# Designing a minibinder for elongation factor 1-beta

The target is elongation factor 1-beta from Thermoplasmatales.

Target sequence: MVQLRILPESVDVNLKDLRVAITASIEKLCTINEVKEEEIGFGLSALLFSVIVPDEEGKIDSVENAISSVKNVSQVDTRDVTLI

Starting minibinder: SNASRSSRIRIYYDPTNDRAELYGASPEMELLWRAFIKAVRRLVRAASSDEDAIRLIDSYVRRTLRRLKRLFPRIIFIVSFRVGDYERTLIAQ

Computed backbone of the complex, before any changes:
Amino acid sequence: MVQLRILPESVDVNLKDLRVAITASIEKLCTINEVKEEEIGFGLSALLFSVIVPDEEGKIDSVENAISSVKNVSQVDTRDVTLI
Amino acid sequence: SNASRSSRIRIYYDPTNDRAELYGASPEMELLWRAFIKAVRRLVRAASSDEDAIRLIDSYVRRTLRRLKRLFPRIIFIVSFRVGDYERTLIAQ
Repeated sequence: MVQLRILPESVDVNLKDLRVAITASIEKLCTINEVKEEEIGFGLSALLFSVIVPDEEGKIDSVENAISSVKNVSQVDTRDVTLI
Repeated sequence: SNASRSSRIRIYYDPTNDRAELYGASPEMELLWRAFIKAVRRLVRAASSDEDAIRLIDSYVRRTLRRLKRLFPRIIFIVSFRVGDYERTLIAQ
């Protein structure tokens, strides 16, 4: 399982719309397990996508590239999540 | 090394003179700093006086710093704001 942390381009970006756009960009590339909003501060929040990627090297890059191409995405950080 | 223990982020805004400063930049901290500026502007518009504004901003920043400390425990946040003749500096470490 991989966690993707996505920052919007600004505090004014509608995160519900961004979540829908990101979901559409990656739903054929991976299994989306969970999506959360993480409050950062001053009205800024990040989106946290927990996804299952079958083949790590080629698939992770494809997912990151797809998200980075979505309008109003400023940053994508990928982190491995240790499963219990 | 001292550089690896913690980093310092200083953000400053004075809406009266439209003066803003950021030290310790990263892409995420630049976004946070821009959000801070917008939040301060909204609170000043809602306030009845400069004294009311500084109290509203102080309360909001204190609540926000508690969250930022949990999210970024290795970052020292120094947040300063000035409204008219009132100035405050809040530090989370």

All structures and binding effects here are predicted by computation, not measured.

## E28W/L32T

Problem: On the binder's first helix, E28 forms a salt bridge with target R5 and touches L7, while L32 rests against target G41, F42 and L44. How does E28W/L32T compare with the parent sequence, meaning the best design so far?

Solution: It is a large predicted loss, so the parent stays. The mutant cannot be placed reliably on the target. Tryptophan removes a charge pair and threonine offers less hydrophobic surface, and either could be responsible.

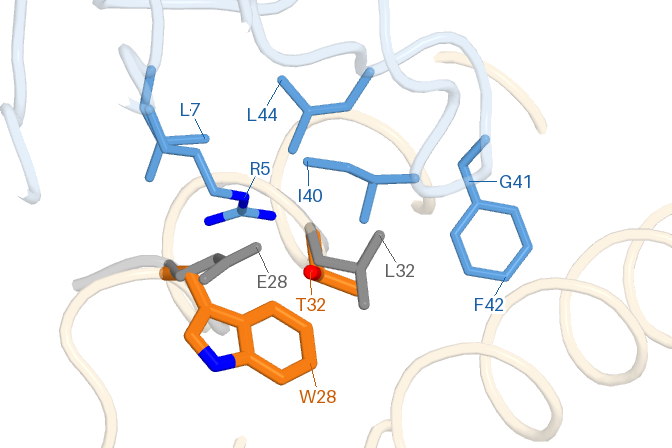
E28W/L32T laid onto the parent's pose near target R5, L7, F42 and L44, with old side chains gray, new ones orange and target residues blue. These views use one predicted model apiece and draw its polar contacts as dashes; the text goes by what most predictions agree on, which may be fewer bonds.

## R10E/E30R

Problem: Binder R10, on the first strand, and E30, on the first helix, have no lasting target contacts. What does reversing both charges do?

Solution: A large loss is predicted. Neither new side chain engages the target, although binder A39 now meets target F42. The contacts do not explain the result.

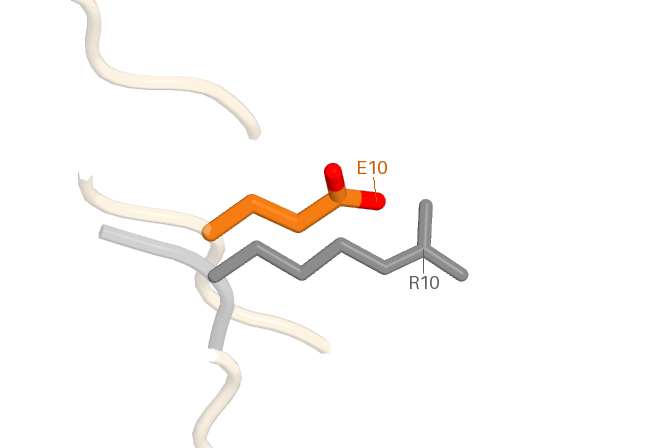
R10E, with no target residue near enough to draw.

## T64M/F72V

Problem: T64, on the binder's second helix, lies against target G41 and F42, and F72, in the following loop, touches target I40. How does T64M/F72V fare?

Solution: The prediction is a large loss, with no dependable binding position. Valine may be too short to reach I40, or flexible methionine may fit poorly beside G41.

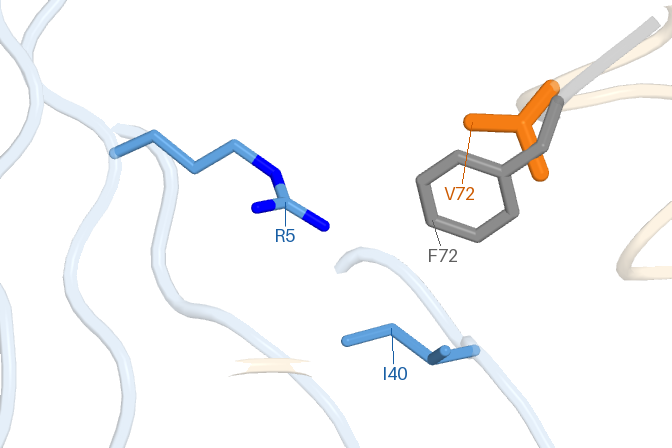
F72V laid onto the parent's pose, with target R5 and I40.

## V61A/R67L

Problem: On the binder's second helix, V61 grazes target F42, while R67 lies along target E39 and I40 and pairs with E39's charge. What follows from V61A/R67L?

Solution: This mutant suffers a large predicted loss, and its placement is uncertain. Leucine cannot hydrogen-bond to this exposed target strand, and alanine may leave a gap near F42.

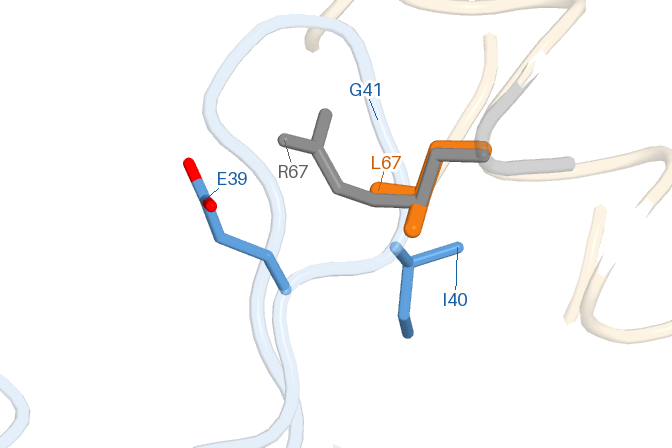
R67L laid onto the parent's pose, with target E39, I40 and G41.

## Y60F/L71Y

Problem: Binder Y60 touches target F42, and L71, further along the second helix, touches target I40. What is the effect of Y60F/L71Y?

Solution: The pair brings a large predicted loss, and no credible complex emerges. The missing hydroxyl at 60 may matter, or the ring at 71 may crowd I40.

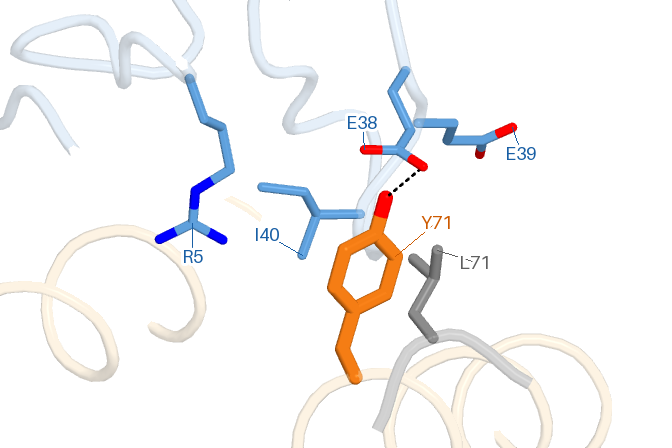
L71Y beside target R5, E38, E39 and I40.

## W33F/F72Y

Problem: W33, on the binder's first helix, has no regular target contact, while binder F72 touches target I40. What happens with W33F/F72Y?

Solution: The result is a predicted gain, and this mutant becomes the parent sequence. Y72 still touches I40 and adds a hydrogen bond to target R5. F33 stays out of contact, and binder K38 leaves target V11. The new hydroxyl is a plausible cause, since it reaches a polar partner without sacrificing the ring, but an indirect effect of W33F remains possible.

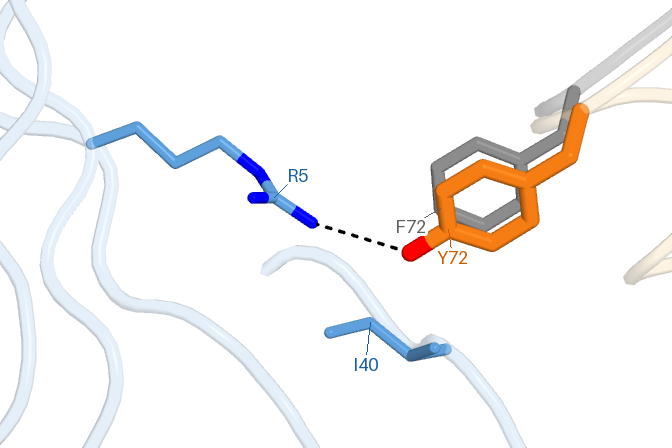
F72Y with target R5 and I40.

## L32W/Y60L

Problem: Binder L32 sits against target G41, F42 and L44. In the current parent, binder Y60 touches target F42 and hydrogen-bonds to the backbone of G43. How does L32W/Y60L compare?

Solution: It shows a large predicted loss and lacks a reliable docking position. Tryptophan may overfill the space at 32, while leucine at 60 gives up both ring and hydroxyl.

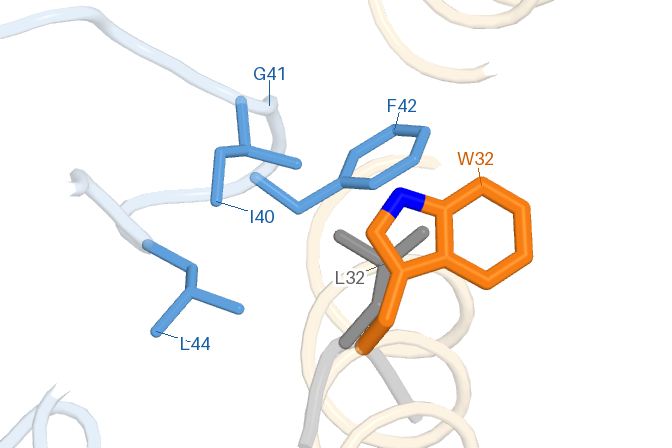
L32W among target I40, G41, F42 and L44.

## E28D/A35R

Problem: Binder E28 pairs with target R5 and touches L7, and A35, on the same helix, nestles against target V11 and F42. What do E28D and A35R do together?

Solution: They produce a large predicted loss, leaving the binding geometry unresolved. A long, charged arginine probably suits alanine's tight hydrophobic spot poorly, though the shorter acid may also contribute.

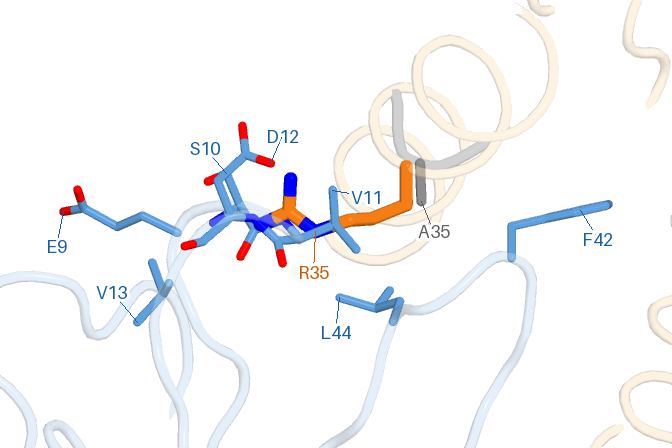
A35R laid onto the parent's pose, near target V11, D12, F42 and L44.

## E28D/R42K

Problem: Binder E28 pairs with target R5, and binder R42, later in the first helix, only brushes target F42. Both swaps preserve charge, so what is expected of E28D/R42K?

Solution: The model predicts a large loss. D28 keeps the contacts with R5 and L7 but sits near the like charge of target D77. K42 has no lasting contact, binder A35 loses target V11, and binder Y72 loses target I40. Repulsion and a shifted fit may outweigh the surviving salt bridge.

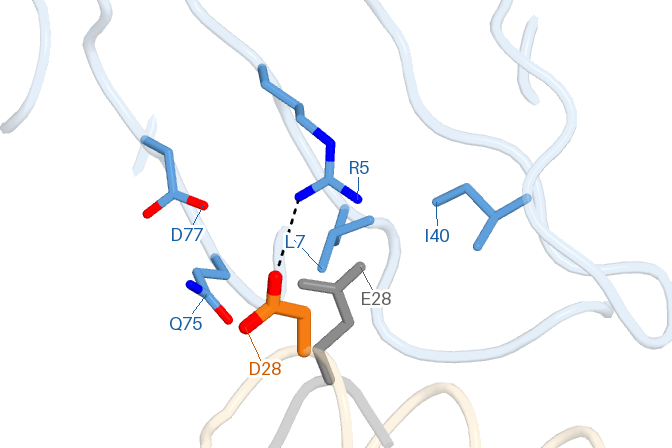
E28D with target R5, L7 and D77.

## R42G/T64H

Problem: Binder R42 skims target F42, and binder T64 lies against target G41 and F42. Where does R42G/T64H land?

Solution: Predicted binding is essentially unchanged, and the parent is kept. G42 makes no regular contact. H64 retains threonine's neighbours and hydrogen-bonds to the F42 backbone, while binder L68 also reaches F42. Both swaps may be tolerated, or better contacts may offset glycine's tendency to weaken a helix.

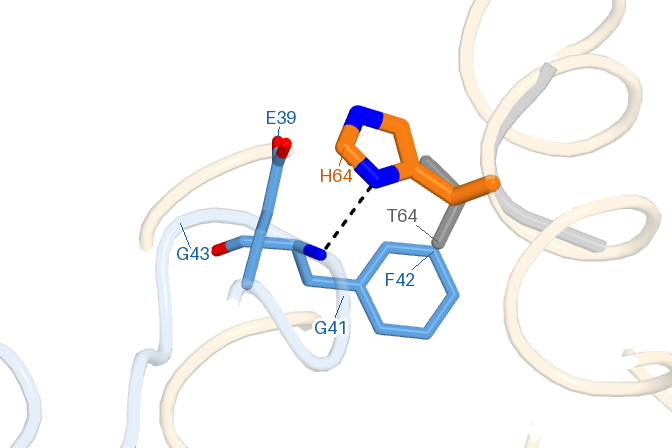
T64H near target E39, G41, F42 and G43.

## E28K/R67E

Problem: Binder E28 and R67 form salt bridges with target R5 and E39, respectively. What comes of E28K/R67E?

Solution: A large predicted loss follows, with no trustworthy arrangement of the two chains. Each swap would put like charges face to face, so repulsion is a likely reason.

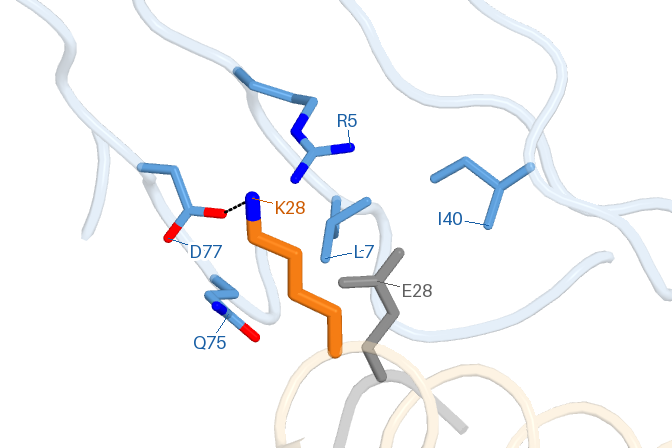
E28K near target R5, L7 and D77.

## P27G/R67F

Problem: P27, early in the binder's first helix, lightly touches target Q75, while binder R67 runs along target E39 and I40. How does P27G/R67F perform?

Solution: It takes a large predicted loss. G27 remains marginal to Q75, F67 only grazes E39 and I40, and binder Y72 loses target I40. The ring seems to replace neither arginine's polar interaction nor its packing, and glycine may loosen the helix.

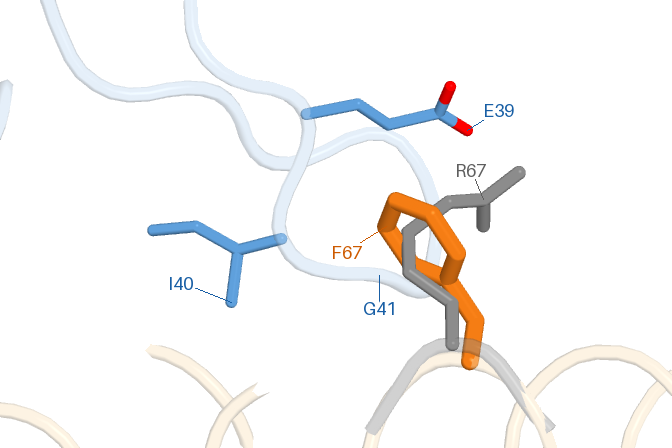
R67F beside target E39, I40 and G41.

## E28R/R67A

Problem: Binder E28 meets target R5 and L7, and binder R67 meets target E39 and I40. What does E28R/R67A change?

Solution: The outcome is a large predicted loss, without a convincing bound structure. R28 would probably repel R5, and alanine offers the target strand no polar side chain.

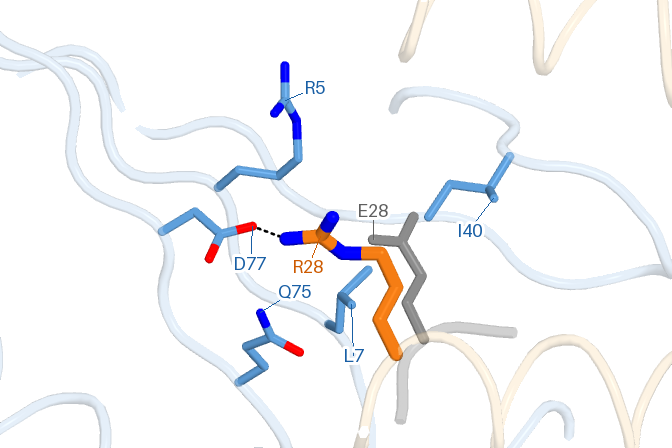
E28R near target R5, L7 and D77.

## F36I/K38R

Problem: On the binder's first helix, F36 contacts target F42 and K38 forms a salt bridge with target D12. What is the forecast for F36I/K38R?

Solution: It is a large predicted loss, and the mutant's position on the target is unclear. Arginine keeps the positive charge, so suspicion leans toward the loss of aromatic packing at 36, though neither swap is tested alone.

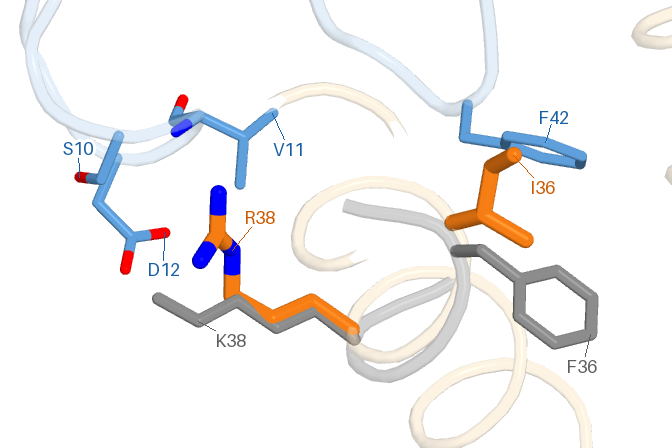
F36I/K38R laid onto the parent's pose, with target V11, D12 and F42.

## P27N/R67N

Problem: Binder P27 makes only glancing contact with target Q75, while binder R67 lies along target E39 and I40, forming a salt bridge with E39. What do two asparagines do here?

Solution: They give a predicted gain, and both pass into the new parent sequence. N27 hydrogen-bonds to Q75, and N67 hydrogen-bonds to the backbone of E39 and I40. Binder V61 now settles against target F42, and binder L71 reaches target E38. The salt bridge is thus dispensable in this mutant. A short amide may let the helix sit closer while satisfying the strand's backbone, though the two swaps' contributions cannot be separated.

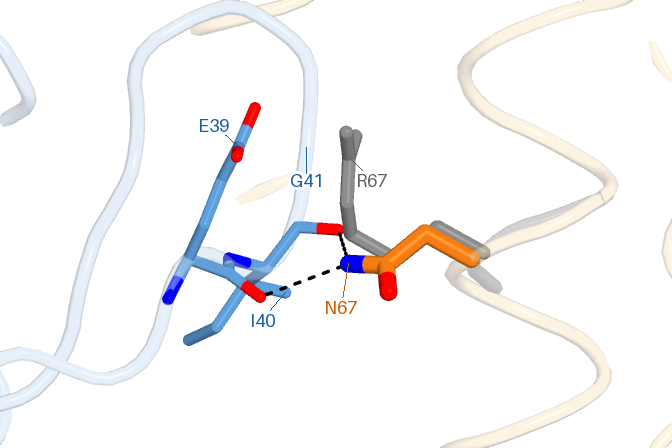
R67N with target E39, I40 and G41.

## R10E/L31I

Problem: Binder R10 has no consistent target contact, and L31, on the binder's first helix, touches target L7 and E9. How does R10E/L31I turn out?

Solution: A gain is predicted, making this mutant the parent sequence. E10 stays off the interface, while I31 keeps L7 and E9 and adds target L44. Isoleucine's different branching may fill this patch better, although a charge effect from E10 cannot be excluded. R10E also appears in the earlier R10E/E30R loss, which hints that E30R causes that result, but the parents differ.

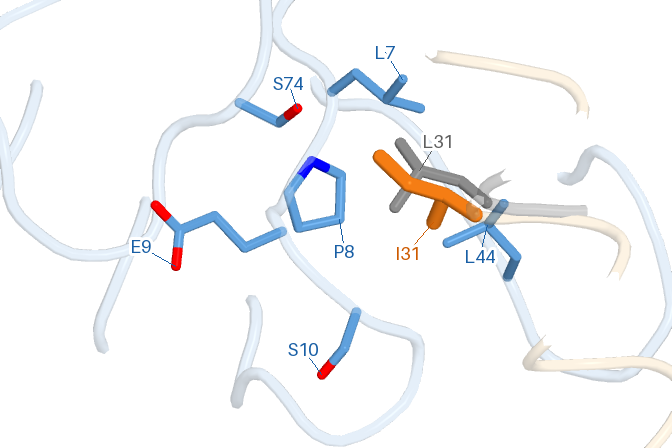
L31I among target L7, P8, E9 and L44.

## L32F/L71M

Problem: Binder L32 contacts target G41, F42 and L44, and binder L71 contacts target E38 and I40. What results from the hydrophobic swaps L32F/L71M?

Solution: The computation gives a large loss and no secure placement. Threonine, tryptophan and phenylalanine at 32 all accompany losses, suggesting that leucine's shape matters, though each comes with a second swap.

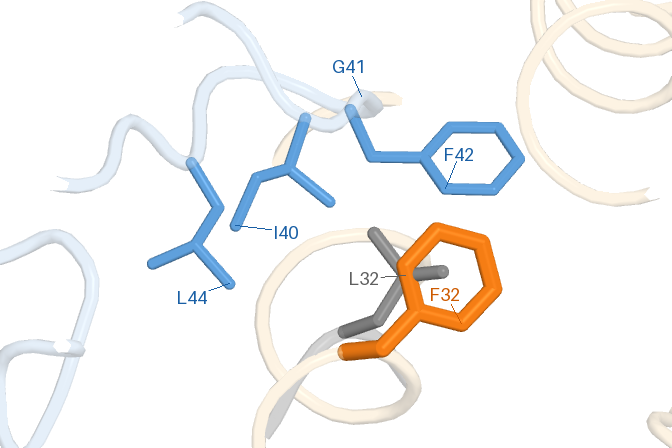
L32F among target I40, G41, F42 and L44.

## V61M/N67W

Problem: Binder V61 rests against target F42, and binder N67 hydrogen-bonds to the backbone of target E39 and I40. How does V61M/N67W measure up?

Solution: This is a large predicted loss, with the complex poorly defined. Tryptophan cannot reproduce the amide's hydrogen-bonding pattern, and either larger side chain could push the helix away.

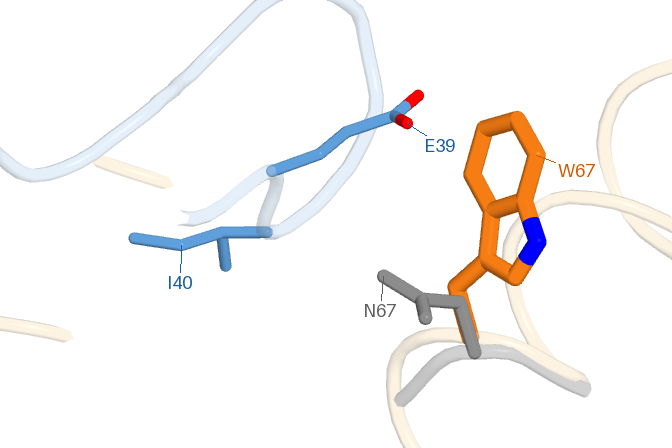
N67W laid onto the parent's pose, with target E39 and I40.

## What this target wants from a binder

The best design carries R10E/P27N/L31I/W33F/R67N/F72Y. It shows a large predicted gain over the start, and its interface is modelled with confidence.

Final sequence: SNASRSSRIEIYYDPTNDRAELYGASNEMEILFRAFIKAVRRLVRAASSDEDAIRLIDSYVRRTLRNLKRLYPRIIFIVSFRVGDYERTLIAQ

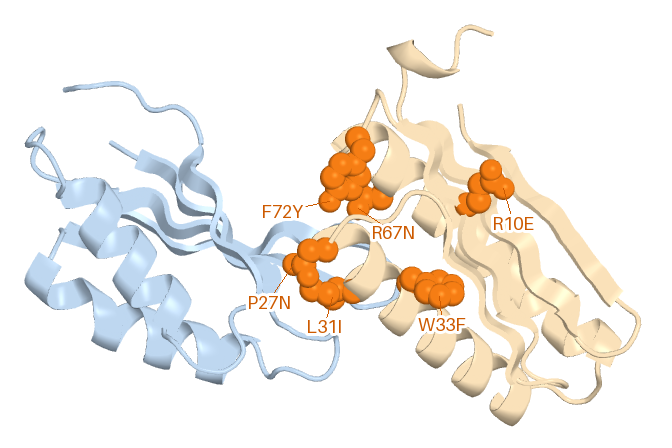
The final complex, with the target pale blue, the binder pale orange and side chains that differ from the start as orange spheres.

The predictions favor a close hydrophobic fit around target F42, supplied by binder L32, A35, F36, A39, Y60, V61 and T64. Beside it, binder I31 covers target L7, E9 and L44, while binder L68 and L71 cover target I40.

Around this core they favor well-placed polar groups. Binder E28 pairs with target R5, which also hydrogen-bonds to binder Y72, and binder K38 pairs with target D12. Short amides suit binder positions 27 and 67, reaching target S74 and Q75 and the backbone of target E39 and I40, respectively.

The predictions disfavor replacing glutamate at binder position 28, even with aspartate, as well as resizing L32, putting arginine at 35, or removing the rings at 36, 60 and 72. At 67, hydrophobic and acidic side chains accompany losses. Because every mutant carries two swaps, these single-position preferences remain inferences.